Mutating a Nanobody Against a Frankiaceae IPT/TIG Domain Protein

The surface covered by the nanobody consisted of several strands and their adjoining loops on an IPT/TIG domain-containing protein from Frankiaceae. It mixed glycines and small polar residues with valines and aromatic rings.

Target sequence: MRGLSRTKALVLTAATGASLAMVPAAAASAGTTNNPLTVAGTVRCVLGTPVSLKITGGGESHGGVVGPGGQFSIFFGNPQLPSTAKAEVRCDVGQTRTYPSTTFNMVRPAVGQTLVVNLNVA

Starting nanobody: EVQLLESGGGEVQPGGSLRLSCAASGFTFDYNPMHWYRQAPGKQREWVSTIDNKGDAFYAESVKGRFTISRDNAKNTLYLQMSSLRAEDTAVYYCARLNFGALYELVWGQGTLVTVKP

All structures and binding effects described here, however plausible, were computed rather than measured. Residues were numbered sequentially along each chain, without an antibody numbering scheme. Each round mutated the best design so far, called the baseline.

Round 1 made T50Y in the binder's CDR2, where Thr50 rested against the target's Phe75. With this mutation, binding was likely to be poorer. The variant could not be placed reliably on the target, so its contacts were unknown, but a tyrosine ring may have been too large for the space.

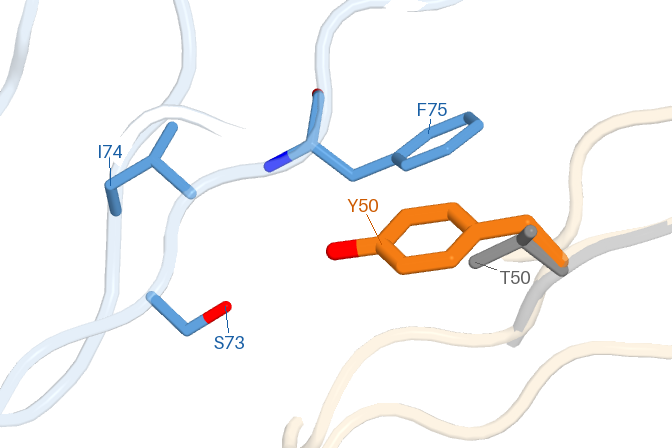
T50Y overlaid on the baseline pose near target Ser73, Ile74 and Phe75, with the old side chain gray, the new one orange and target residues blue. Here and below, any dashes link polar atoms that lie close in one sampled model; the text follows the consensus of the predictions, so the two can differ.

Round 2 changed the same neighbor of Phe75 with T50E. In terms of predicted binding, this was a large step backward. No dependable pose emerged. Burying a longer, charged side chain against a hydrophobic ring was probably costly.

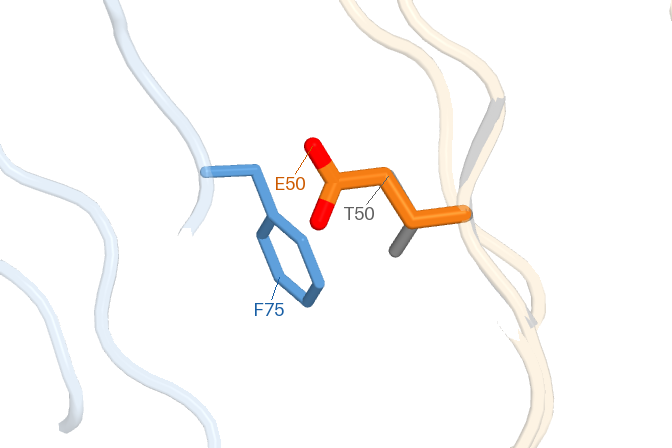
T50E overlaid on the baseline pose beside target Phe75.

Round 3 made F100S in CDR3, where Phe100 lay across target Gln71, Phe72 and Ser73. Versus the baseline, the variant was probably the weaker binder. Its placement was uncertain, but serine presumably could not cover the strand as a ring did.

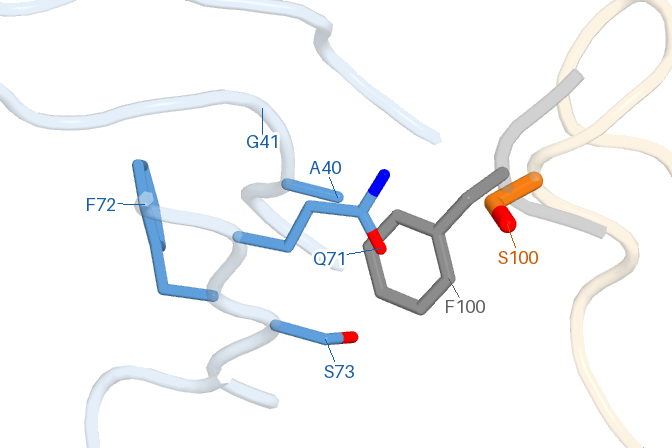
F100S with target Gln71, Phe72 and Ser73.

Round 4 combined T50L and F58I in CDR2. Both original residues touched target Phe75, and Phe58 also met target His62. Compared with the baseline, the variant's computed binding was judged far worse. The complex could not be modelled with confidence. Crowding at position 50, loss of the ring at 58, or both might have been responsible.

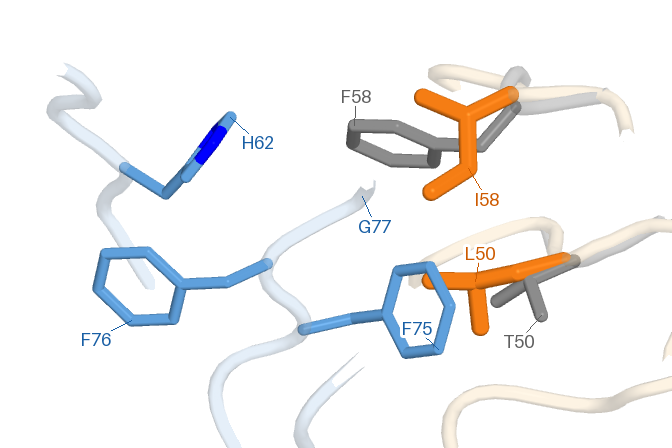
T50L and F58I overlaid on the baseline pose near target His62, Phe75 and Gly77.

Round 5 made P33I in CDR1, where Pro33 contacted target Ser73. Introducing it greatly increased predicted affinity, and the variant became the baseline. Ile33 reached target Ile74 and Phe75 as well as Ser73. The binder shifted, bringing its Tyr31 onto target Val66 and its Lys54 onto Gly64, while its Asn53 formed a hydrogen bond to the Val65 backbone. Binder Trp47 lost its contact with target Asn34, and Tyr59 lost a backbone hydrogen bond to the same residue. Isoleucine probably filled the space over the strand better, and removing proline may also have let the loop settle.

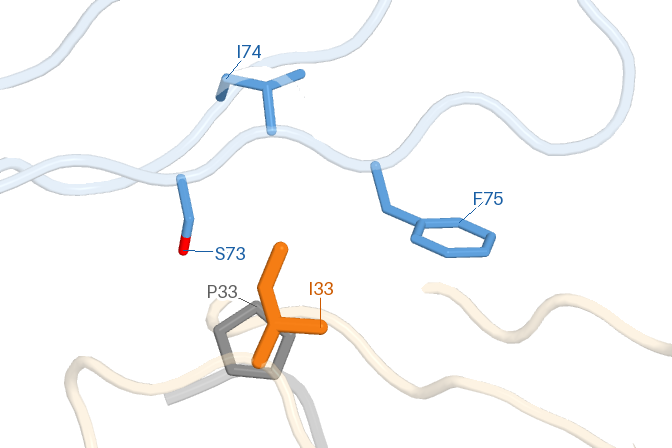
P33I with target Ser73, Ile74 and Phe75.

Round 6 enlarged the ring lying over target Gln71, Phe72 and Ser73 with F100W. With tryptophan there, binding was expected to be far poorer. Trp100 touched the same residues, but the binder moved, separating its Tyr31 from target Val66 and its Tyr104 from Ala40, and breaking the bond to the Val65 backbone. The larger ring seemed to fit only at the expense of other contacts.

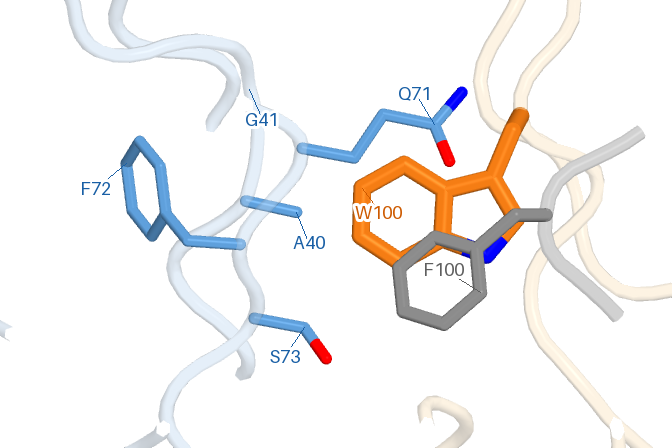
F100W with target Ala40, Gln71, Phe72 and Ser73.

Round 7 paired N53V in CDR2 with Y104I in CDR3. Asn53 bonded to the target's Val65 backbone, and Tyr104 covered target Ala40, Gly41 and Val116. For predicted binding, the pair was a step backward. Val53 made no lasting contact, and Ile104 kept only Gly41 and Val116. In the shifted pose, binder Phe100 reached Ala40 and Gly41, while Tyr31 left the target loop from Val66 to Pro68. Valine's side chain could not form the hydrogen bond, but either mutation might have caused the decline.

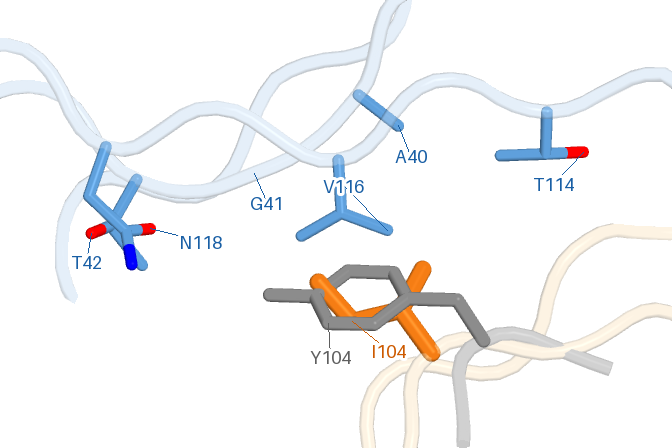
Y104I with target Ala40, Gly41 and Val116.

Round 8 made L98T in CDR3, where Leu98 leaned on target Thr114. Versus the baseline, this variant was probably a much weaker binder. It had no trustworthy pose. The shorter, more polar threonine may have left a gap that leucine had filled.

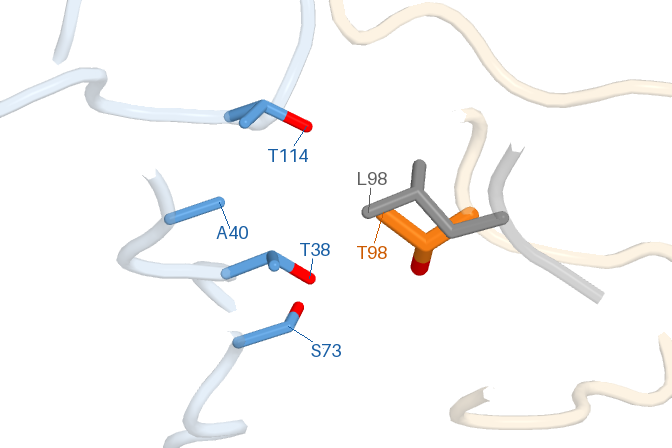
L98T with target Thr38, Ala40, Ser73 and Thr114.

Round 9 made K54L in CDR2, where Lys54 lay over target Gly63 and Gly64. The variant's modelled binding was judged better, and it became the baseline. Leu54 touched the same glycines, so the contacts alone did not explain the gain. Glycines leave the backbone exposed, and leucine may have covered that flat patch without the cost of partly burying a charge.

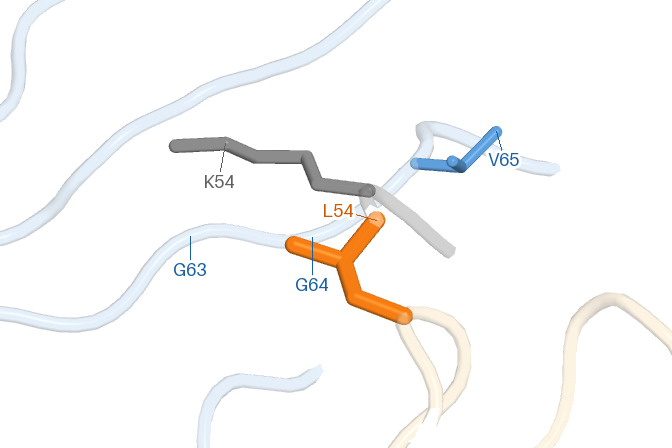
K54L with target Gly63, Gly64 and Val65.

Round 10 combined Y31N in CDR1 with Y59F in CDR2. Tyr31 spanned target Val65 through Pro68, whereas Tyr59 only grazed target Asn34. Introducing both sharply decreased predicted affinity. Asn31 scarcely reached Val65, and Phe59 had no stable partner. The pose shifted, costing binder Asn53 its hydrogen bond and Phe58 a contact with target Gly77. Loss of the ring at 31 was a plausible cause, though the pairing left this unproven.

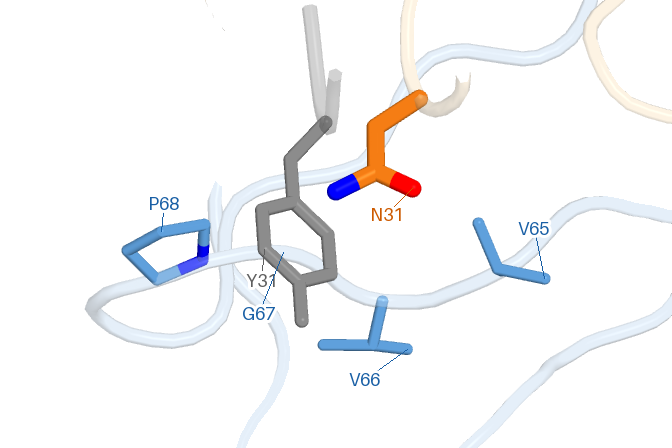
Y31N with target Val65, Val66, Gly67 and Pro68.

Round 11 paired N32Y in CDR1 with N53T. Asn32 had no consistent target contact, while Asn53 touched target Val65 and bonded to its backbone. In terms of computed binding, the pair was an improvement, and both mutations were carried forward. Tyr32 brushed target Gln71, and Thr53 preserved the packing and the hydrogen bond. The less flexible threonine may have held that bond more readily, but neither mutation could be credited alone.

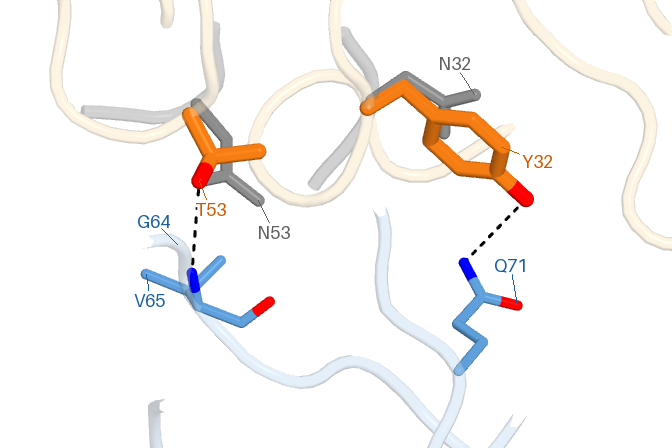
N32Y and N53T with target Gly64, Val65 and Gln71.

Round 12 made D30F in CDR1, where Asp30 had only a glancing contact with target Val65. Versus the baseline, the variant was probably about as good a binder, and it was not retained. Phe30 was just as peripheral, and binder Tyr31 lost its contact with Val65. Position 30 apparently lay too near the rim for a ring to help.

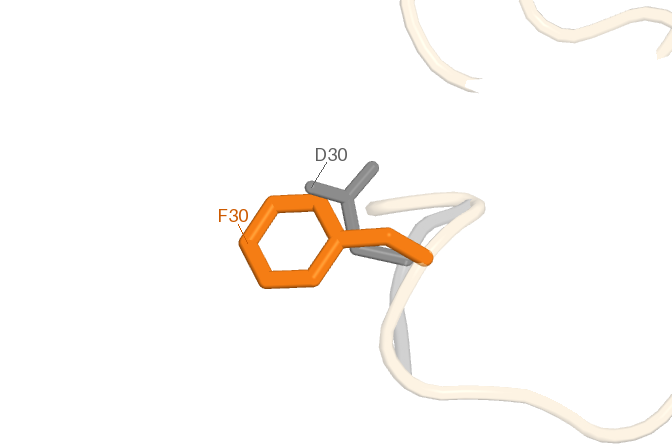
D30F, with no target residue near enough to be drawn.

Round 13 made F58L, replacing the ring that met target His62, Phe75 and Gly77. Set against the baseline, its predicted binding was judged worse. Leu58 kept His62 and Phe75 but missed Gly77, suggesting that the patch suited the reach and flat face of phenylalanine.

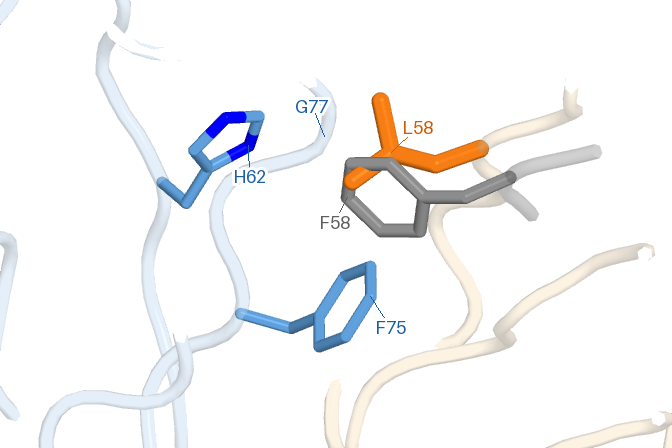
F58L with target His62, Phe75 and Gly77.

Round 14 combined F58Y, at that same ring, with Y104I, at the tyrosine over target Ala40, Gly41 and Val116. Introducing them decreased predicted affinity. The binder adopted a different pose, in which Tyr58 still touched His62 and Phe75 and gained a hydrogen bond to His62, but lost Gly77. Ile104 retained only Val116. The new bond apparently did not offset the lost packing, although the two mutations' effects could not be separated.

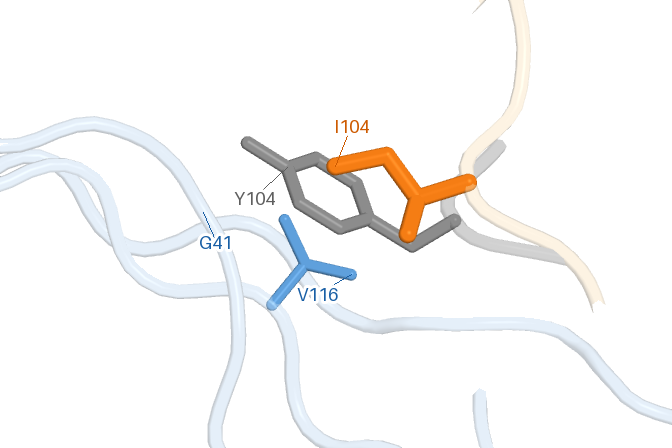
Y104I with target Gly41 and Val116, the old binder overlaid on the new pose.

Round 15 made T53I, at the threonine that touched target Val65 and bonded to its backbone. With this change, binding was likely to be far poorer. Ile53 contacted target Gly64 and Val65 without the hydrogen bond. Binder Tyr31 also lost Gly67 and Pro68, and Leu54 lost Gly64. The bond had probably helped to hold both CDR1 and CDR2 in place.

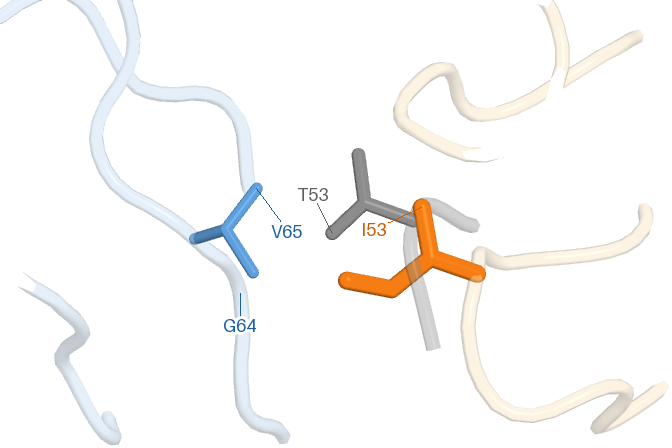
T53I with target Gly64 and Val65.

Round 16 joined Y31N and Y104I. Tyr31 covered target Val65 through Pro68, and Tyr104 covered Ala40, Gly41 and Val116. In modelled binding, this was a large step backward. Asn31 kept only Val65, and Ile104 only Val116. As the binder shifted, its Phe100 picked up Ala40 and Gly41, but Thr53 lost its hydrogen bond and Leu54 left target Gly64. The smaller side chains probably could not span the surfaces that the tyrosines had covered.

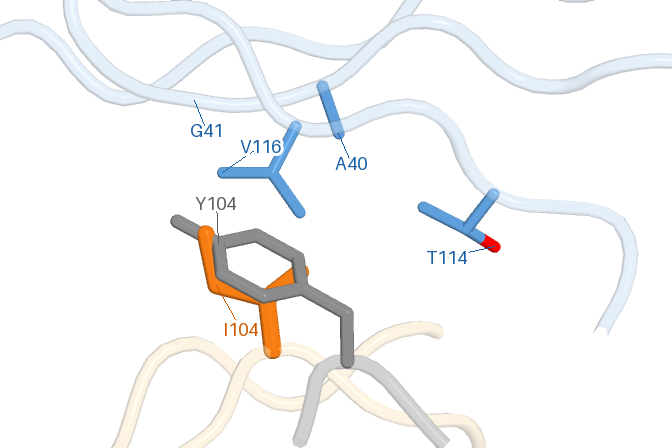
Y104I with target Ala40, Gly41, Thr114 and Val116.

Round 17 made F100H, where Phe100 now rested on target Gln71 and Phe72. Versus the baseline, the variant was predicted to bind about equally well, and the baseline stayed. His100 kept those contacts, although a shift drew binder Trp47 away from target Asn34. Together with the serine and tryptophan results, this suggested that ring size mattered more here than hydrophobicity.

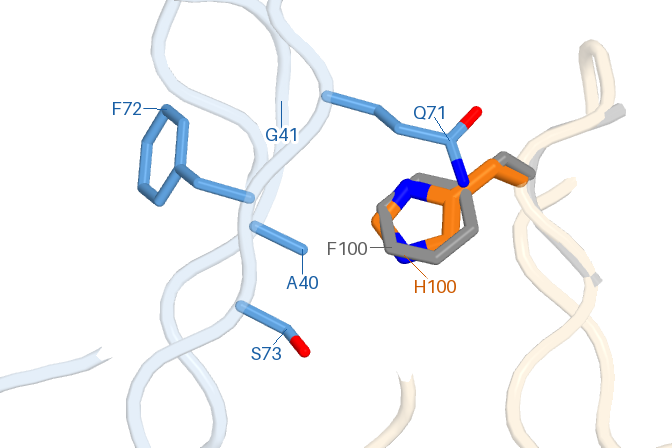
F100H with target Gln71, Phe72 and Ser73, the old binder overlaid on the new pose.

The best design of the series came from round 11. It carried N32Y, P33I, N53T and K54L, had a confidently modelled interface, and was predicted to bind far better than the start.

Final nanobody: EVQLLESGGGEVQPGGSLRLSCAASGFTFDYYIMHWYRQAPGKQREWVSTIDTLGDAFYAESVKGRFTISRDNAKNTLYLQMSSLRAEDTAVYYCARLNFGALYELVWGQGTLVTVKP

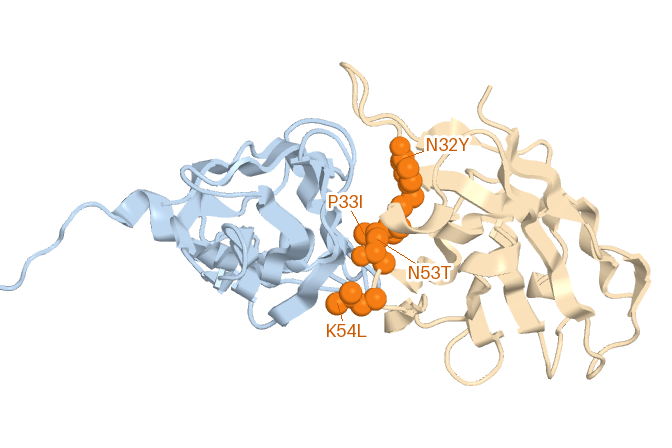
The final complex, with the target pale blue, the binder pale orange and the side chains that differ from the start shown as orange spheres.

Overall, the predictions favored a binder that surrounded target Phe75 with Ile33, His35, Trp47, Thr50 and Phe58. They preferred isoleucine to proline at 33, a small side chain at 50 and phenylalanine at 58. Nearby, they favored leucine at 54 over the target's glycines, and threonine or asparagine at 53 to bond with the Val65 backbone. In CDR3, they favored leucine at 98 against target Thr114 and a single ring, phenylalanine or histidine, at 100. Binder Tyr31 and Tyr104 also appeared worth keeping, although each was replaced only alongside another mutation.

The changes to avoid, by the same predictions, were bulk or negative charge at 50, a purely hydrophobic side chain at 53, smaller residues at 58 or 98, and anything much smaller or larger than phenylalanine at 100.